# Side-chain substitutions in a nanobody designed against a Sphaerochaeta PIN-family protein

The target was a putative toxin component of a toxin-antitoxin system from Sphaerochaeta, a member of the PIN family.

Target sequence, possibly a single domain: MRRLFVVIDTNVLVSAMIKYDSNPGQVIEFAFKGEFIPVLNEQIVSEYKEVLARPKFKLTEELISFIIDGIVDKAVMIEAEEIKIDMPDPKDVVFYAVTMEAKKLTDTYLVTGNLKHFPSRSFIVTPKQLLEVLSLRR

Starting nanobody, numbered sequentially rather than by an antibody scheme: EVQLQASGGGLVQAGGSLRLSCAASRSISDFILMGWYRQAPGKQRELVASIFRGGATLYPDSVKGRFAISRDNAENTVYLQMNSLKPEDTAVYYCNTLVSGQGEFWGQGTQVTVSS

Computed backbone of the complex, before any changes:
């Protein structure tokens, strides 16, 4: 069985850095360990860097790059065409678009801490739900 | 506040091994991650290993396969096993930890010298 593709919404990474002993933290832990294949593009990577650089996290540039490189090392880069869809936060469109492109290749999930920002789909899940999916495939 | 004490440095021949230790003043099971950095003369400090709370480890390509970070929560200690050492690994090695909302806390360095 091939490992799942997972697109990680930025808020999951943020939640992990606030409290690593959490479902979001476990998702990021599994990304580092290669338990699934993260799916990224340049825009998503750029957003991760921007958000982690916020002063409240008190992270150095070196550590931010190291964390993101840890995810990228396990990831595939997929560019997607812009999808015209009305979302509460326009910045979320890229996560949905990359997810839809990745699904053309294999079984793919989008993990987010905020389901209400996305269409209701069986492949758009919370961190807790993703962890349940991963445990069933083991 | 967290106090970190690094030790285990020394002089070693190329191809040899060393094990560094980093003892913490309190429980390390509550940290987001602990890491090892190194700084050679005239160079910028660089991260060479991290271990996250859940046990995931990260390494840059320059040391991947040669260095292994591990921890012992009962002893509040993190270790860096360095194998197949090269002269390029000569540096002062520092351990640190990341505490949520508080940033990074650093130990004093320990010198590692690898002779050819």
């Amino acid at each position: 069985m091939r490992r799942l593709f997972v697109v990680i919404d930025t808020n999951v990474l943020v939640s992990a850095m606030i409290k690593y002993d959490s479902n979001p933290g476990q998702v990021i832990e599994f990304a580092f360990k290669g338990e699934f294949i993260p799916v990224l593009n340049e825009q998503i990577v750029s957003e991760y860097k921007e958000v982690l650089a916020r002063p409240k996290f008190k992270l150095t540039e070196e550590l931010i790059s190291f964390i993101i490189d840890g995810i990228v090392d396990k990831a595939v880069m997929i560019e997607a065409e812009e999808i015209k869809i009305d979302m509460p936060d326009p910045k979320d469109v890229v996560f949905y678009a990359v997810t839809m492109e990745a699904k053309k290749l294999t079984d793919t999930y989008l993990v987010t801490g905020n389901l209400k920002h996305f269409p209701s789909r069986s492949f758009i899940v919370t961190p807790k739900q993703l962890l349940e999916v991963l445990s069933l495939r083991r | 506040e967290v106090q970190l004490q690094a030790s285990g440095g020394g002089l070693v021949q190329a191809g040899g091994s060393l094990r560094l230790s980093c003892a913490a003043s309190r429980s390390i099971s509550d940290f987001i991650l602990m890491g090892w950095y190194r700084q050679a003369p005239g160079k910028q400090r660089e991260l060479v290993a991290s271990i996250f709370r859940g046990g995931a480890t990260l390494y840059p390509d320059s040391v991947k396969g040669r260095f292994a970070i591990s921890r012992d929560n009962a002893e509040n200690t993190v270790y860096l096993q360095m194998n197949s050492l090269k002269p390029e690994d000569t540096a002062v090695y520092y351990c640190n930890t990341l505490v949520s909302g508080q940033g990074e806390f650093w130990g004093q360095g320990t010198q590692v010298t690898v002779s050819s």

All structures and outcomes described here are model predictions, and none has been tested by experiment.

## CDR2 and the target helices

In terms of predicted binding, Ser50Thr made the binder superior to the starting design. Both side chains at this CDR2 position lay against Phe66, on a helix of the target, and the binder's framework residue Leu47 gained a side-chain contact with target Glu62. Threonine keeps the hydroxyl and adds a methyl group, which may have fitted the aromatic ring more snugly. This variant became the current lead.

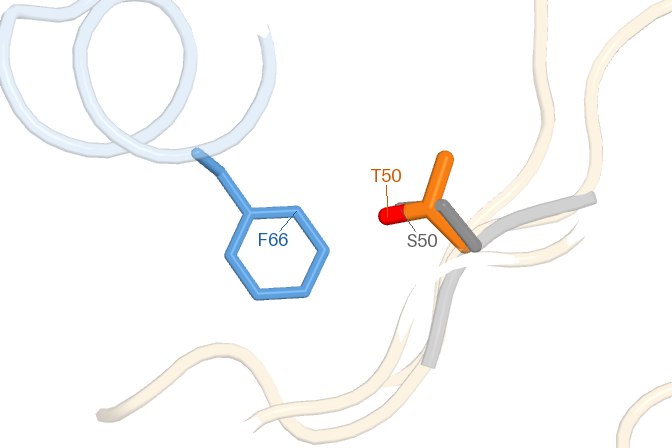
Ser50Thr beside target Phe66, with the old side chain in gray, the new one in orange and target residues in blue. Only one of the repeated predictions is pictured each time, with dashes for its possible hydrogen bonds; the text goes by what most predictions agree on, which may be fewer bonds.

For the Phe52Asp variant, predicted affinity fell sharply relative to the current lead. The binder's Phe52, in CDR2, had rested against Tyr20 and Phe32 of the target, whereas the variant could not be placed reliably. A short, charged side chain is presumably a poor replacement for a ring among aromatic neighbours, and Phe52 was retained.

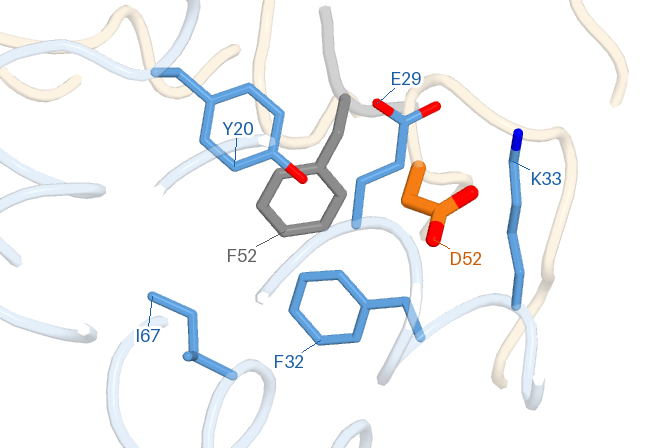
Phe52Asp, shown with target Tyr20, Glu29, Phe32, Lys33 and Ile67.

The modelled effect of Leu58Trp on binding was strongly detrimental. The CDR2 leucine had spanned target Phe32, Phe66 and Gly70, but tryptophan kept only Phe66. Despite some new contacts elsewhere, the binder's framework lost its hold through Leu47 on target Glu62 and through Pro60 on target Phe66. The indole was probably too bulky for the space that leucine filled, and it was not kept.

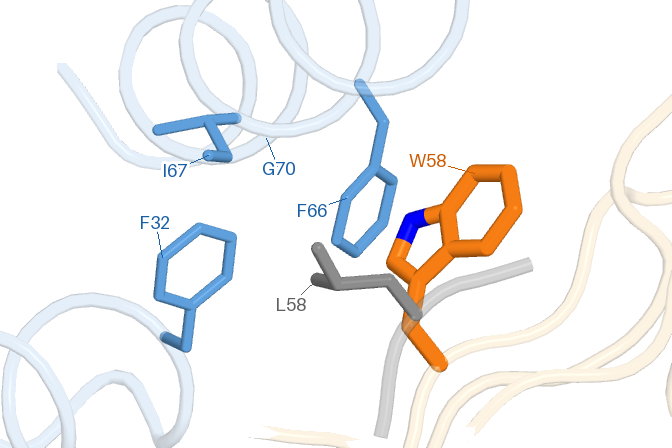
Leu58Trp, shown with target Phe32, Phe66, Ile67 and Gly70.

The Ala56Asn variant was predicted to bind much less strongly than the current lead. Ala56 of CDR2 had sat against target Phe32 and Lys33 while its backbone formed a hydrogen bond to target Glu29. Asparagine retained only the Phe32 contact, and the binder's Phe52 lost touch with target Tyr20. The larger, polar side chain seems to have shifted a closely fitted loop, and alanine stayed.

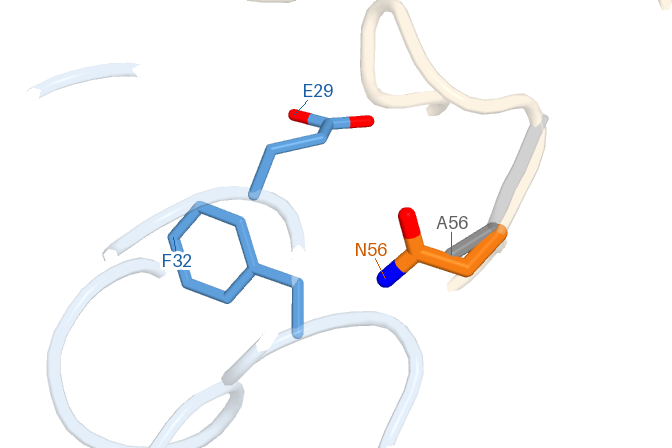
Ala56Asn near target Glu29 and Phe32, with the old binder laid onto the new pose.

For the Phe52Tyr/Gly54Pro/Leu58Ile variant, the modelled interface bound far worse. Within CDR2, Tyr52 formed a hydrogen bond to the backbone of target Ala16 and lay against Met17, Gly25, Ile28, Glu29 and Phe32, but no longer Tyr20. Pro54 met target Tyr20 in place of the glycine's backbone bond to Lys33, and Ile58 fell short of target Gly70. The framework also lost its contacts with target Glu62. The new interactions apparently did not offset these losses, although no single substitution could be blamed. None was carried forward.

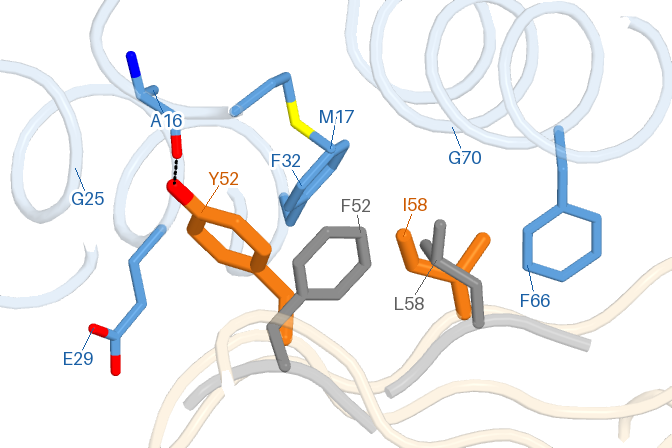
Phe52Tyr and Leu58Ile, shown with target Ala16, Met17, Gly25, Glu29, Phe32, Phe66 and Gly70.

## CDR3 and position 52 of CDR2

In terms of predicted binding, Leu98Thr left the binder far inferior to the current lead. Leu98 of CDR3 had made a hydrophobic contact with target Leu59, while threonine only grazed target Leu59 and Leu63. The shorter, more polar residue probably left this nonpolar patch poorly covered, so leucine was retained.

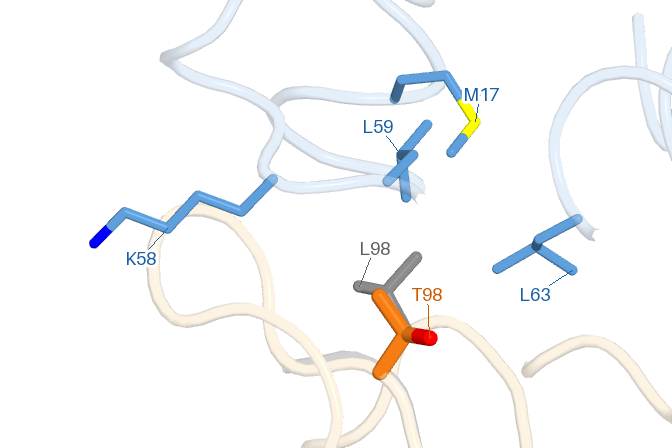
Leu98Thr, shown with target Met17, Lys58, Leu59 and Leu63.

For the Phe52Pro variant, computed affinity dropped steeply. The phenylalanine's contacts with target Tyr20 and Phe32 gave way to a complex too uncertain to interpret. Proline lacks the reach of a phenyl ring and constrains the backbone, either of which could have disturbed CDR2. The substitution was discarded.

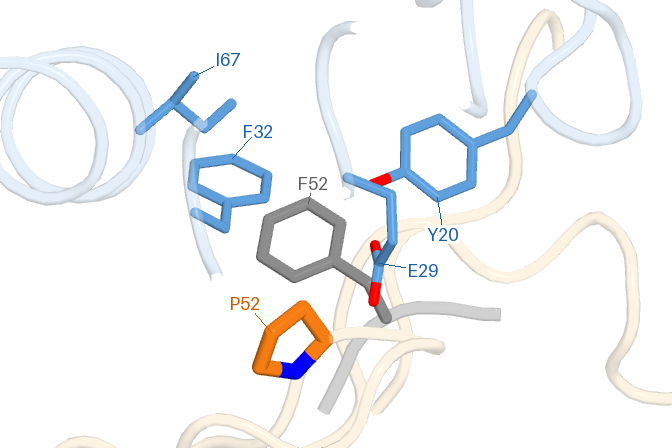
Phe52Pro, shown with target Tyr20, Glu29, Phe32 and Ile67.

The predicted effect of Phe52His was also strongly detrimental, and again no dependable binding mode emerged. Histidine is aromatic but smaller and more polar than phenylalanine. Together with the aspartate and proline variants, this suggested that target Tyr20 and Phe32 called for a large, nonpolar partner. Phe52 remained in place.

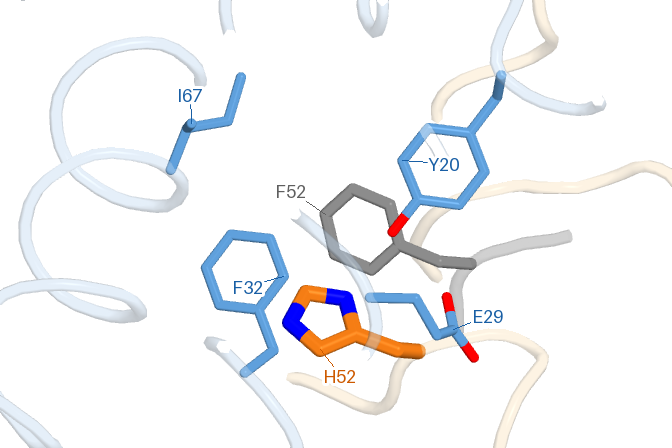
Phe52His, shown with target Tyr20, Glu29, Phe32 and Ile67.

The Gly103Ser variant was expected to bind less strongly than the current lead. Either residue at this CDR3 position only brushed target Lys58, but with serine the nearby binder residue Gly101 lost its backbone hydrogen bond to that lysine. Glycine may have permitted a loop shape that serine disfavoured, and it was kept.

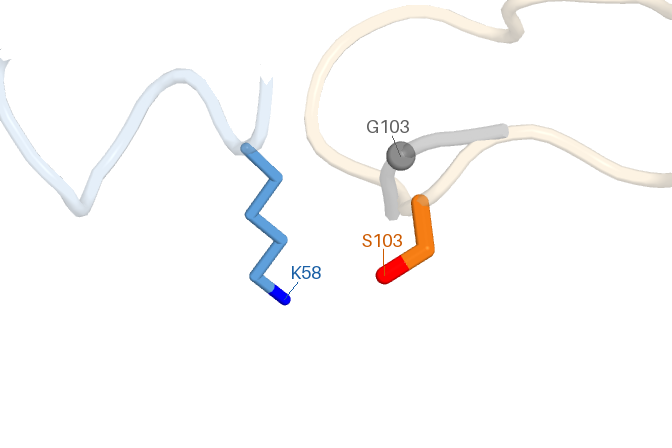
Gly103Ser beside target Lys58.

## The target loop around Tyr20 and the neighbouring helices

For the Arg53Ser variant, the interface was predicted to bind better. Arg53 of CDR2 had lain along target Tyr20 and Asp21 and formed a salt bridge with the latter, whereas serine made only marginal contact with Tyr20. The contacts therefore did not explain the gain. One possibility is that ordering and desolvating the long arginine cost more than the salt bridge returned. This variant became the current lead.

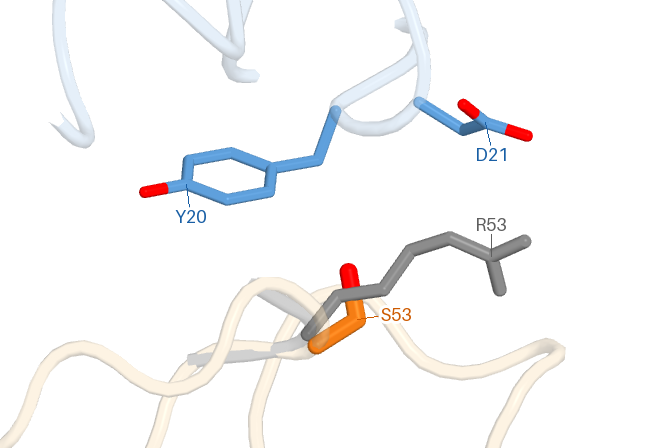
Arg53Ser, shown with target Tyr20 and Asp21.

In terms of modelled binding, Ile32Val/Gly54Lys/Ser100Gly made the binder superior to the current lead. Val32 in CDR1 preserved the isoleucine's contacts with target Met17 and Tyr20. Gly54 had by then only skimmed the target, but Lys54 extended across Tyr20, Gly25, Gln26 and Glu29, with a salt bridge to Asp21 and a hydrogen bond to Gln26.

In CDR3, Gly100 gave up the serine's hydrogen bond to the backbone of target Ile18, while the binder's Glu104 gained a bond to the backbone of target Thr60 and a contact with Leu63. Lysine was a plausible match for the acidic patch, but its contribution was not isolated. All three substitutions entered the current lead.

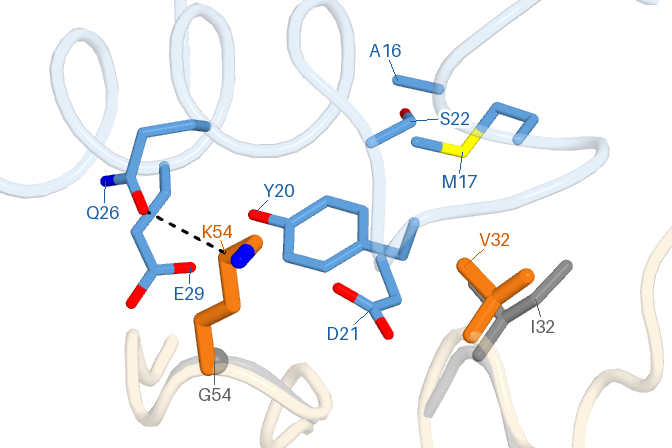
Gly54Lys and Ile32Val, shown with target Ala16, Met17, Tyr20, Asp21, Ser22, Gln26 and Glu29.

For the Tyr59Leu variant, predicted affinity stayed about level. Tyrosine and leucine at this CDR2 position both made only glancing contact with target Phe66, so the side chain probably contributed little to the interface. The current lead kept Tyr59.

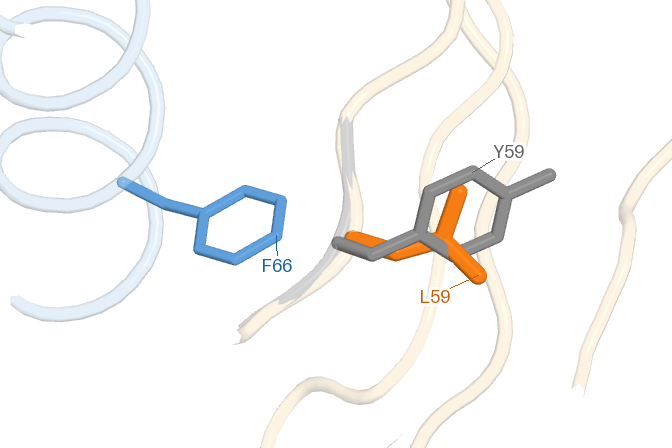
Tyr59Leu beside target Phe66.

The computed effect of Lys54Tyr/Leu58Ile/Gly100Val was strongly detrimental. Tyr54 covered much of the same target surface as lysine, but replaced the salt bridge to Asp21 with a hydrogen bond and lost the bond to Gln26. Ile58 again missed target Gly70. Val100 pressed against target Ile18 and Lys19, while the binder's Glu104 lost its hydrogen bonds to target Thr60 and its contact with Leu63. Any of these changes could have contributed, and none was adopted.

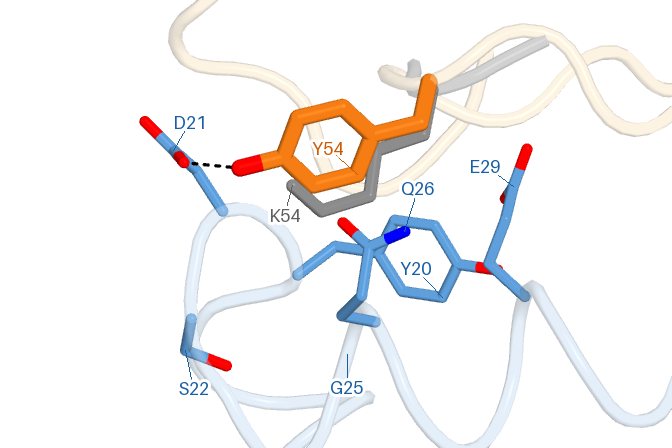
Lys54Tyr, shown with target Tyr20, Asp21, Ser22, Gly25, Gln26 and Glu29.

## CDR2 and CDR3 across the target face

The Leu58Lys variant was predicted to bind far less strongly than the current lead. The binder's new lysine still reached target Phe66 and Gly70 but not Phe32, and binder Leu47 lost contact with target Leu63. A charged, unbranched chain presumably suited this hydrophobic site poorly. Leucine, the only residue tried here that contacted Phe32, Phe66 and Gly70 together, was retained.

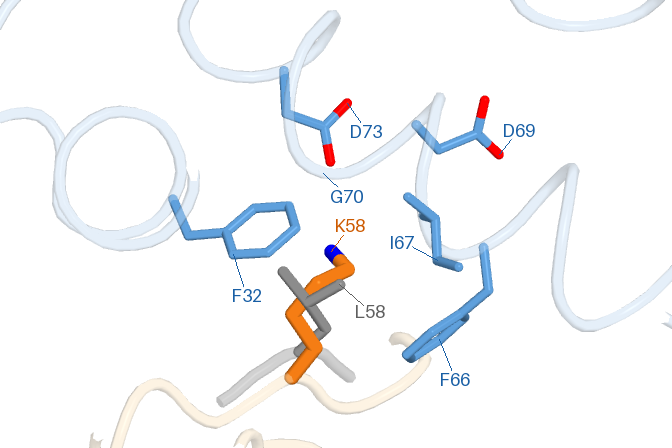
Leu58Lys, shown with target Phe32, Phe66, Ile67, Asp69, Gly70 and Asp73.

For the Thr50Ser/Lys54Leu/Ala56Ser variant, the modelled interface bound worse. Ser50 still met target Phe66, but reversed an earlier favorable substitution. Leu54 lay against target Tyr20, Asp21, Gln26 and Glu29 without the lysine's salt bridge or hydrogen bond. Ser56 kept the backbone bond to target Glu29 and added a side-chain bond to it, but lost contact with Lys33. The changes at binder positions 50 and 54 were plausible causes, though their effects could not be separated from that of Ser56. The current lead was unchanged.

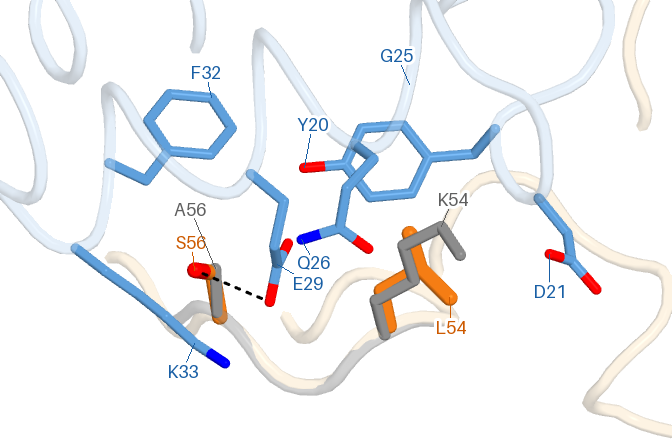
Lys54Leu and Ala56Ser, shown with target Tyr20, Asp21, Gly25, Gln26, Glu29, Phe32 and Lys33.

In terms of predicted binding, Gly100Leu made the binder far inferior to the current lead. Glycine had only lightly touched target Met17 and Ile18, whereas leucine lodged against Ile18 and Phe57. As in the variant containing Val100, the binder's Glu104 lost its interactions with target Thr60 and Leu63. Bulk at position 100 probably displaced CDR3 at a cost greater than the new contacts repaid, and glycine was kept.

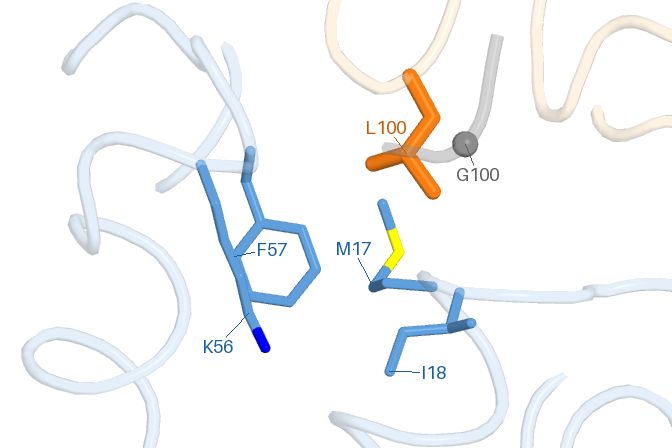
Gly100Leu, shown with target Met17, Ile18, Lys56 and Phe57.

## The whole complex and the requirements of the target

The best design combined Ile32Val/Ser50Thr/Arg53Ser/Gly54Lys/Ser100Gly. It was predicted to bind far better than the starting nanobody, and its interface was modelled with confidence.

Final sequence: EVQLQASGGGLVQAGGSLRLSCAASRSISDFVLMGWYRQAPGKQRELVATIFSKGATLYPDSVKGRFAISRDNAENTVYLQMNSLKPEDTAVYYCNTLVGGQGEFWGQGTQVTVSS

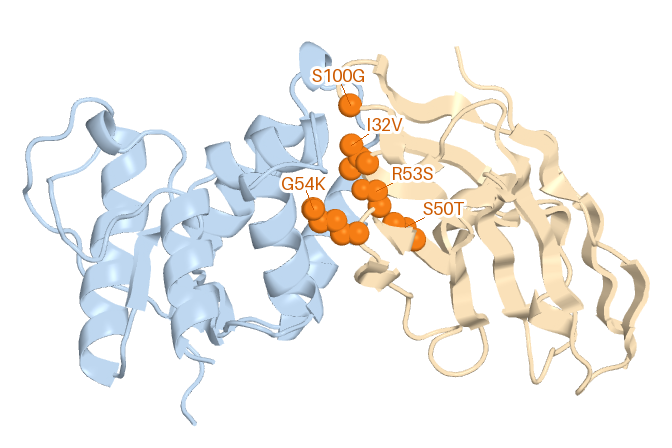
The final complex, with the target in pale blue, the binder in pale orange and the side chains that differ from the start as orange spheres.

The predictions favored a closely fitted hydrophobic centre, with binder Phe52 against target Tyr20 and Phe32, Leu58 across target Phe32, Phe66 and Gly70, and Thr50 beside target Phe66. Around it, binder Val32 covered target Met17 and Tyr20, Leu98 met target Leu59, and framework residues Tyr37, Leu47 and Pro60 rested on the target helix bearing Glu62 and Phe66.

At the polar edges, the favored design had a small residue at binder position 53 and a lysine at 54 facing target Asp21 and Gln26, although that lysine was only assessed alongside other changes. Alanine at 56 let the CDR2 backbone bond to target Glu29, and glycines at 100 and 103 accompanied a CDR3 that engaged target Thr60 through Glu104.

The predictions argued against smaller or more polar residues at binder positions 52 and 98, against charge or excess bulk at 58, and against enlarging 56, 100 or 103, especially where a new local contact came at the expense of established ones elsewhere.